The target is LolB from Betaproteobacteria, an outer-membrane lipoprotein whose family helps deliver other lipoproteins to that membrane. The site lies mainly on its β-strands, with some adjoining loop residues, and the binder is a 119-residue nanobody.

Target sequence: MAEVATKCCARARHAASALALLIAACASLPPVTGTRSYEGRFSLFVSAVDRHETATGRFELTVDGPKMTLDLSTPLGTTVARVQSGPAGARLTVPSSAGLRTEEGSDPETLSLRVLGWTLPASGLADWIEGRPSPGRPYRLDSDENGASGLEQDGWTIRFERRSADGSIGRIDMTRAQQGGAPAVSLRVVLDSQAGS

Starting nanobody: EVQLVESGGGVVQPGGSLRLSCAASGSVSDIIVSAWYRQAPGKQRELVALITANGTTDSADSVKGRFTISRVNAKDTVYLQMNSLRPEDTALYYCYMYDEEDEGTYSYWGQGTLVTVSS

Computed backbone of the complex, before any changes:
Amino acid sequence: MAEVATKCCARARHAASALALLIAACASLPPVTGTRSYEGRFSLFVSAVDRHETATGRFELTVDGPKMTLDLSTPLGTTVARVQSGPAGARLTVPSSAGLRTEEGSDPETLSLRVLGWTLPASGLADWIEGRPSPGRPYRLDSDENGASGLEQDGWTIRFERRSADGSIGRIDMTRAQQGGAPAVSLRVVLDSQAGS
Amino acid sequence: EVQLVESGGGVVQPGGSLRLSCAASGSVSDIIVSAWYRQAPGKQRELVALITANGTTDSADSVKGRFTISRVNAKDTVYLQMNSLRPEDTALYYCYMYDEEDEGTYSYWGQGTLVTVSS
Repeated sequence: MAEVATKCCARARHAASALALLIAACASLPPVTGTRSYEGRFSLFVSAVDRHETATGRFELTVDGPKMTLDLSTPLGTTVARVQSGPAGARLTVPSSAGLRTEEGSDPETLSLRVLGWTLPASGLADWIEGRPSPGRPYRLDSDENGASGLEQDGWTIRFERRSADGSIGRIDMTRAQQGGAPAVSLRVVLDSQAGS
Repeated sequence: EVQLVESGGGVVQPGGSLRLSCAASGSVSDIIVSAWYRQAPGKQRELVALITANGTTDSADSVKGRFTISRVNAKDTVYLQMNSLRPEDTALYYCYMYDEEDEGTYSYWGQGTLVTVSS
């Protein structure tokens, strides 16, 4: 009597564990809070010698002092990648068969190349999205009558496209040629417009 | 519907030059990348050169210094200048464009133009 009841409970725990793993494989990360945030859509093109890959979805960039979090997700909100960067280093969270897994490294570019197979332009993004170079590193800035139009920094070529209505940055194209075994990358972000702003 | 039309292929002697061109026959909106690929008989298709929306170019090591990708006129025409051609450059050359449109992104391929390098 008691032994049969014990085996039934054990089997129920195994079934629950298997279901939890399946649910975790499709999980999304909760939003991160910061002092500045930017959101919109992204379009990615990555090219190696014999093939290319493309992806589209939503991005969210959240900045809290020296810390930044970049979220890339499918149009349905499923996590593609979360990159977190700050003074202590970088973390990258990606899907795995057991749900989400997190990798750590010194900087987001090296970490993304190792984990994703391509370099994600995260270190400067919090400044670039505002149309300015990241401080303390070499750059070349091009400007026109409306503000920054182009920027080269950290091996990236960056172009800003401004909205005609108010001159705000509406689109950023970040591109990098193939270098030292790292594939060529084109990442476009299109910022959501603000009604009445 | 967008269609990519390549032209400029042909037969050329080693050391010669050709210029391939590719034009979109429909409305493209905001091209992210334009590229040339090639496929030789019995081989996998490979990237030859690409150009991004902001003018960044890249090319395969095997053609670097000999081939130059460029574009004109609101990014709807892409060229591949091929100099110092070699027999191993013989292939079917395909135009590719990755375009951002209101509904999403789309990849377009041409039908290909044949380049034969032979004496």

Structures and binding effects are all computed, with designs judged by a model's score for the interface rather than by measurement. Numbering is sequential along each chain, not by an antibody scheme. Edits are always in the binder and are made on the running best, initially the starting nanobody.

## Design 1

I31V+Y98H+T105M alters CDR1 and CDR3. The I31 backbone hydrogen-bonds to target R188, Y98 packs against target F45 and T54, and T105 rests on target T56. The result is a large predicted loss, with no reliable pose. Histidine may cover F45 less well than tyrosine, but the edits cannot be separated here.

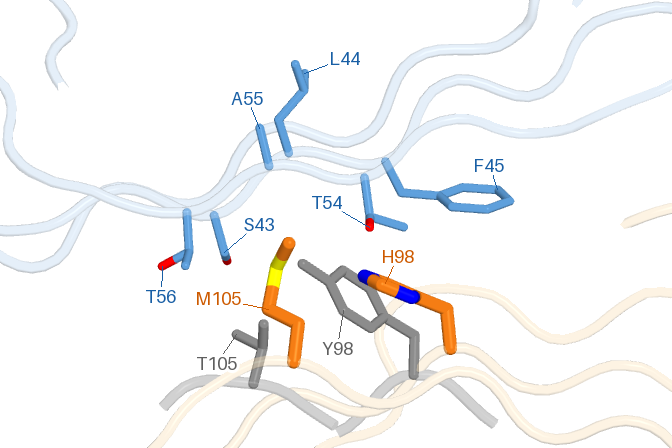
Y98H and T105M near target F45, T54 and T56, with old side chains gray, new ones orange and target residues blue. The close-ups each come from a single predicted structure, whose polar contacts are dashed; the text counts only contacts that most of the models share.

## Design 2

In I32V+D58P+E100N, the original I32 (CDR1) lies against target R188, and D58 (CDR2) contacts target A177 and Q178. E100 (CDR3) forms salt bridges with target R41 and R188 and a hydrogen bond with S43. The design is far inferior by the score, and its placement is uncertain. Removing the charge that pairs with two arginines is one plausible cause.

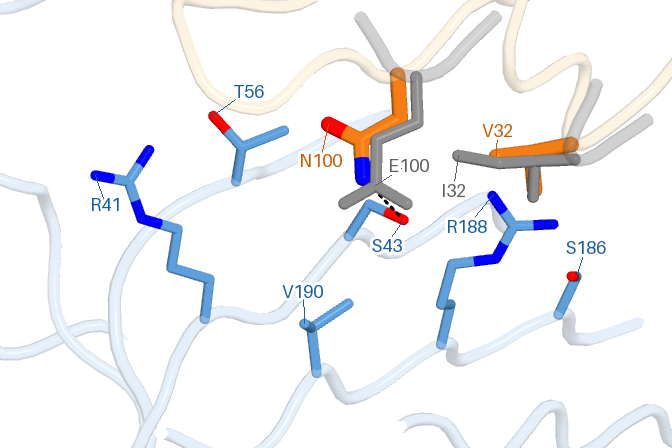
E100N and I32V with target R41, S43 and R188.

## Design 3

D30W+I32F+Y98W puts large aromatics in place of D30 (CDR1), which forms a salt bridge with target R171, I32, on target R188, and Y98, on target F45. Affinity is expected to fall sharply. No dependable complex emerges, perhaps because of crowding or the missing charge pair.

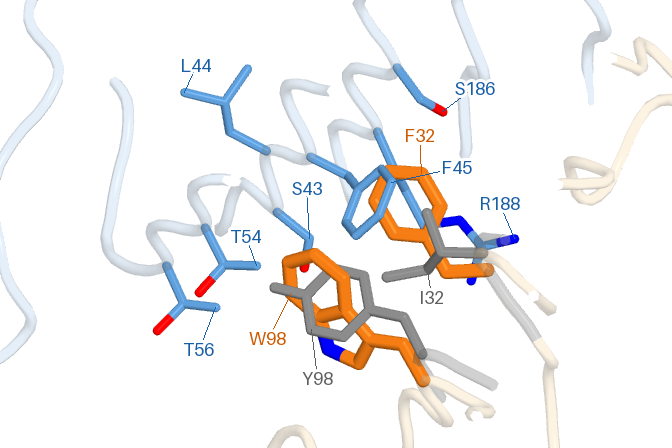
Y98W and I32F with target F45, T54 and R188.

## Design 4

T57I changes a CDR2 residue that only grazes target A177. This is a predicted gain, and the design becomes the running best. Isoleucine also makes only marginal contact with A177, while binder D30 now sits near the like-charged target E161. The contacts do not explain the improvement.

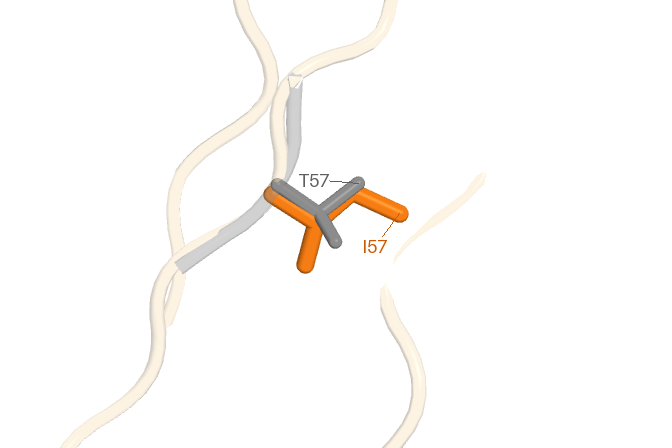
T57I, with no target residue close enough to be drawn.

## Design 5

D58W replaces the aspartate that packs against target A177 and Q178 and hydrogen-bonds to the Q178 backbone. The edit is expected to reduce affinity greatly. Tryptophan reaches target V49 and bonds to Q178, and binder L50 meets target F45. However, binder N54 loses its packing with target D173, and binder W109 with target H52, suggesting that the bulky ring shifts the nanobody.

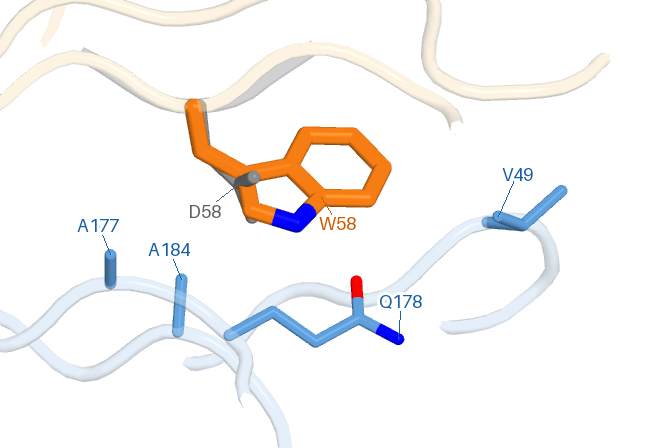
D58W with target V49, A177 and Q178.

## Design 6

Y96T shortens a CDR3 tyrosine that lies against target F45 and H52 and hydrogen-bonds to the latter. By the score it is far inferior, and the model finds no convincing pose. Threonine probably has too little reach to replace either the ring packing or the hydrogen bond.

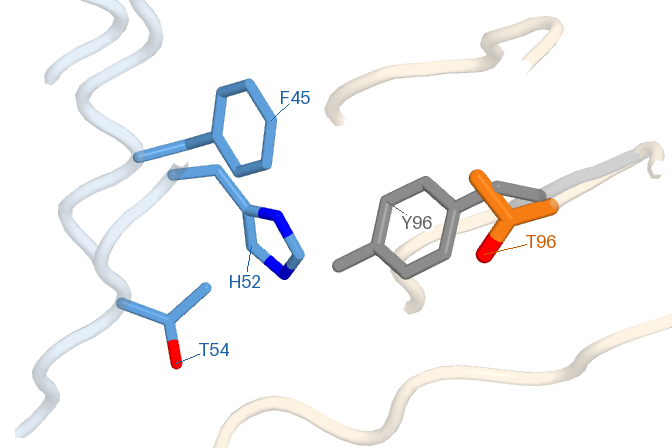
Y96T with target F45 and H52.

## Design 7

N54R lies in CDR2, where asparagine hydrogen-bonds to target T175 and the backbones of T157 and D173, and also packs against R159. A large loss is predicted, leaving the pose unresolved. Arginine is likely too long for this close-fitting spot and would bring positive charge beside R159.

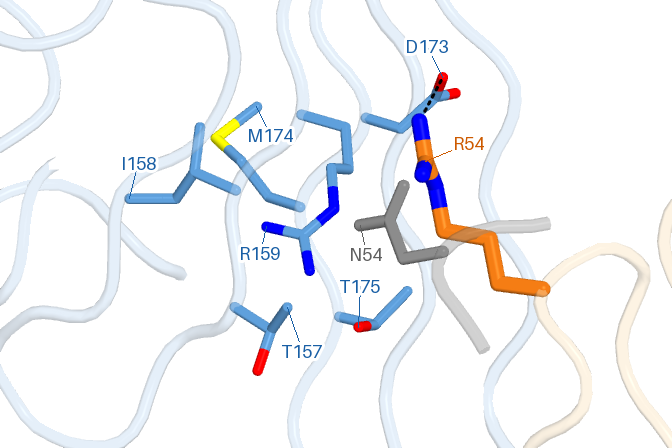
N54R with target T157, R159, D173 and T175.

## Design 8

D30T+D58L+Y98T replaces the binder's partners for target R171, A177/Q178 and F45/T54, respectively. Predicted affinity drops steeply, and no trustworthy pose remains. A salt bridge, a hydrogen bond and an aromatic contact are at stake together, so no single edit can be blamed.

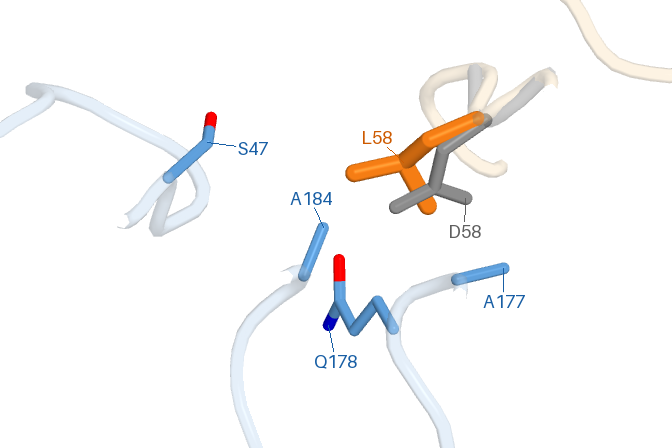
D58L, laid onto the earlier design's pose, with target A177, Q178 and A184.

## Design 9

D58I exchanges the aspartate beside target A177 and Q178 for a branched hydrophobic residue. The design is inferior by the score. Isoleucine packs against target A184 instead, the Q178 hydrogen bond disappears, and binder T56 comes off target A177. The branched side chain may hold CDR2 away from this target loop.

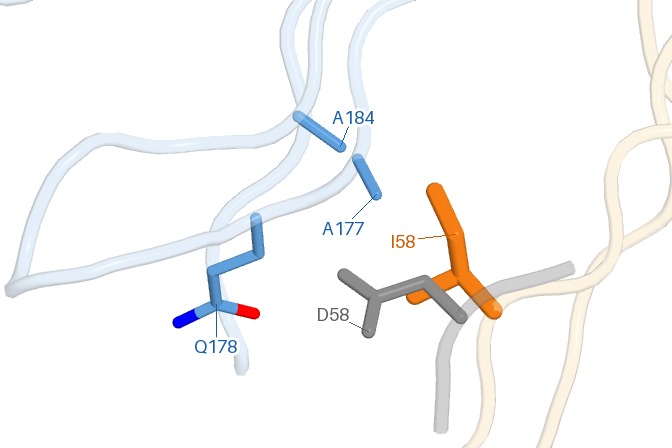
D58I with target A177, Q178 and A184.

## Design 10

T52I+N54P+D58S reworks CDR2, where T52 rests on target T175, N54 makes its hydrogen-bond network, and D58 engages target A177 and Q178. Predicted affinity is essentially unchanged, and the edits are not kept. I52 touches target T175 and S186, P54 packs against R159, and S58 retains the bond to the Q178 backbone. Added packing, including binder I32 on target R188 and binder L50 on target F45, may offset the lost hydrogen bonds. Neither N54 nor D58 appears indispensable.

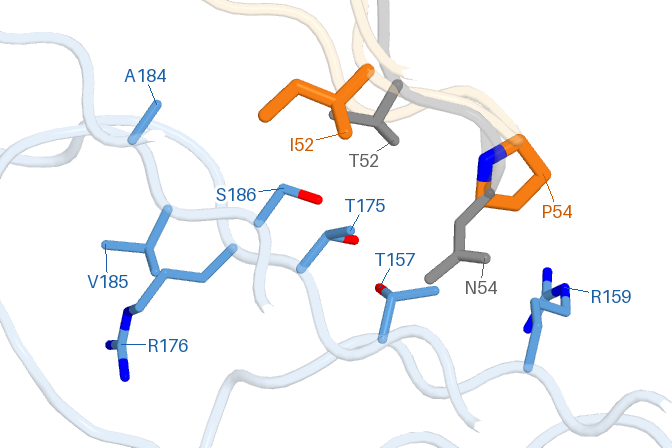
N54P and T52I with target R159, T175 and S186.

## Design 11

T52L+A53T+Y98F changes T52, on target T175, A53, at the fringe of target D173 and R188, and Y98, on target F45 and T54. The predicted loss is large, with no credible pose. Phenylalanine keeps the ring, so the missing hydroxyl or extra bulk in CDR2 may be responsible.

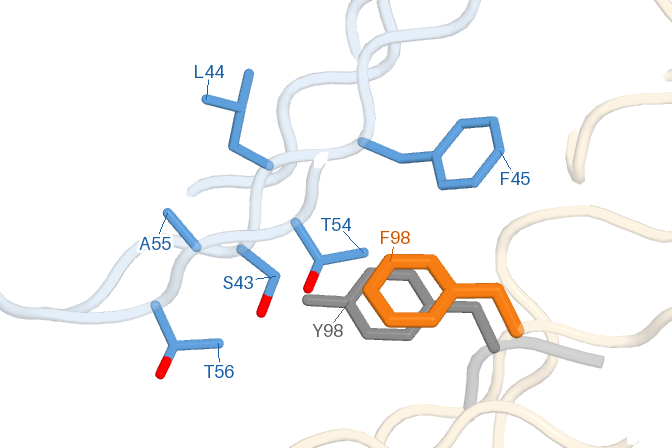
Y98F with target L44, F45 and T54.

## Design 12

I32L+L50Y+E100Q alters two lightly engaged residues, I32 near target R188 and L50 (CDR2) near target F45, along with E100, which pairs with target R41 and R188. The design proves far inferior by the score and cannot be placed reliably. Glutamine keeps the shape of glutamate without its charge, which could explain this, as could crowding by Y50.

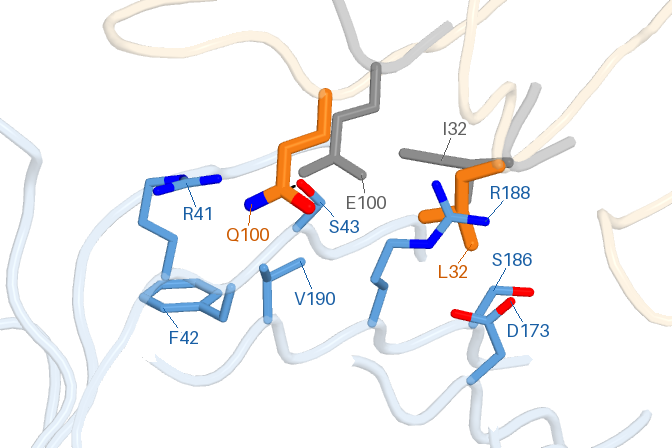
E100Q and I32L with target R41, S43 and R188.

## Design 13

I32Q+A53K+N54I replaces I32 and A53, both loosely contacting target R188, and N54, bonded to target T157, D173 and T175. It is expected to weaken binding severely, and the pose is uncertain. Lysine near R188 may be repelled, while isoleucine cannot supply asparagine's side-chain hydrogen bonds.

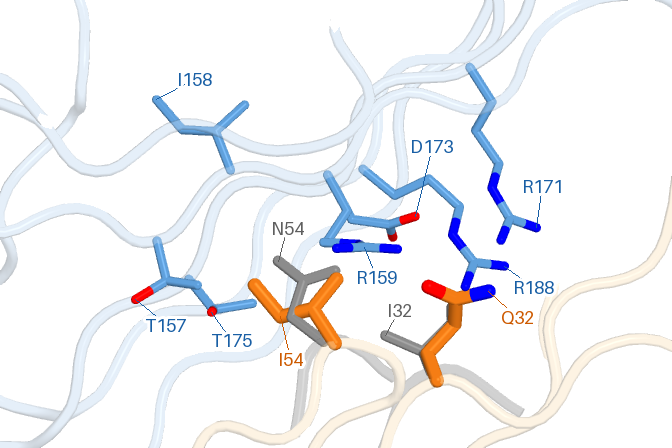
N54I and I32Q, laid onto the earlier design's pose, with target R159, T175 and R188.

## Design 14

I31V trims a residue that now only brushes target R188. The score is about level, and the running best stands. Valine has no steady target contact, and binder D30 loses its backbone hydrogen bond to R188. This tolerance suggests that the loss in design 1 owes more to Y98H or T105M.

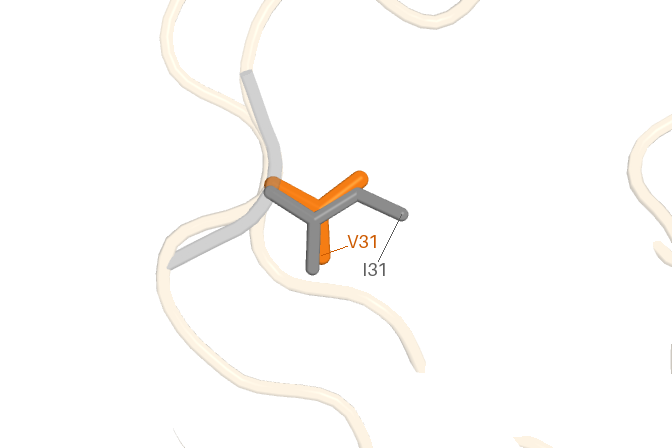
I31V, with no target residue close enough to be drawn.

## Design 15

D58Q+Y96L+E100T changes the residues facing target A177/Q178, F45/H52 and R41/R188, respectively. Together they give a predicted loss. Q58 hydrogen-bonds to Q178, and L96 still packs against F45 but no longer engages H52. T100 scarcely reaches the arginines. The missing salt bridges and H52 contacts probably outweigh new packing elsewhere, such as binder Y98 on target L44.

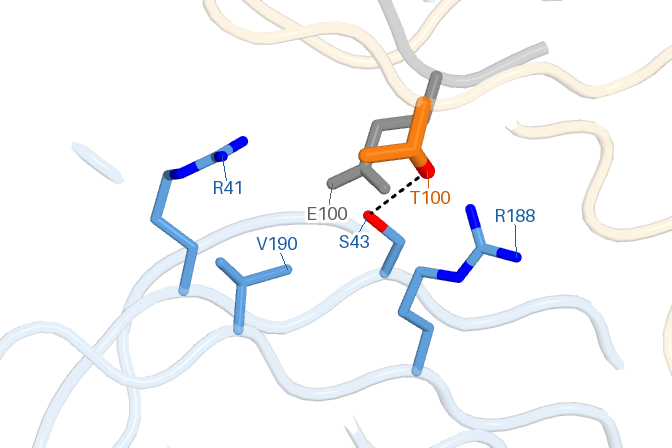
E100T with target R41, S43 and R188.

## Design 16

T56P+D58A+E100D replaces T56 (CDR2), which hydrogen-bonds to target T175 and packs against R176 and A177, D58, beside target Q178, and E100, paired with target R41 and R188. The combination is expected to enhance affinity and becomes the running best.

P56 makes no steady contact, A58 packs against Q178, and D100 keeps both salt bridges while also packing against R188. Binder I32, L50 and I57 gain packing with target R188, F45 and A177, respectively, although binder N54 releases target D173 and binder D30 loses its backbone bond to R188. Shorter side chains may let the surfaces settle closer, but no edit can be credited individually.

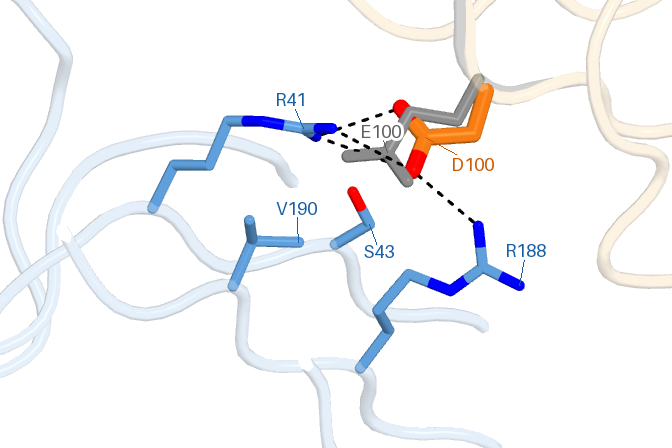
E100D with target R41, S43 and R188.

## Final design and preferences of the site

Design 16 is the overall best, carrying T56P+T57I+D58A+E100D. It is far superior to the starting nanobody by the score, and its interface is confidently predicted.

Final nanobody: EVQLVESGGGVVQPGGSLRLSCAASGSVSDIIVSAWYRQAPGKQRELVALITANGPIASADSVKGRFTISRVNAKDTVYLQMNSLRPEDTALYYCYMYDDEDEGTYSYWGQGTLVTVSS

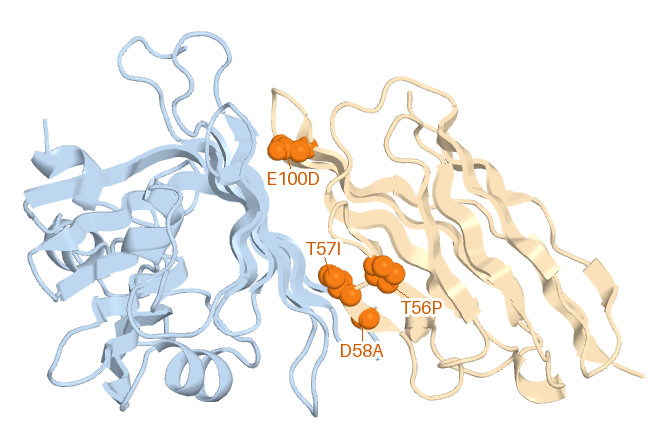
The final complex, with the target pale blue, the binder pale orange and side chains that differ from the start as orange spheres.

The predictions favor aromatic packing around target F45 and H52, supported by acidic residues facing the target's arginines. Binder Y96 has the most direct support, since shortening it alone causes a large predicted loss. Binder Y98 packs against target F45 and T54 and hydrogen-bonds to the L44 backbone, and binder Y37 and W109 also engage H52. Binder D30 pairs with target R171 and R188, and binder D100 with R41 and R188. Every design lacking Y98 or either acid fares worse, though always with other edits present.

In CDR2, the predictions favor isoleucine at 57, which finally packs against target A177 and A184, and a small residue at 58, where alanine and serine are accommodated in combination with other edits. Position 54 suits a compact residue, either asparagine or, in one combination, proline. The clearest things to avoid are tryptophan or isoleucine at 58, arginine at 54 and threonine at 96, and neutralizing position 100 is probably also unfavorable.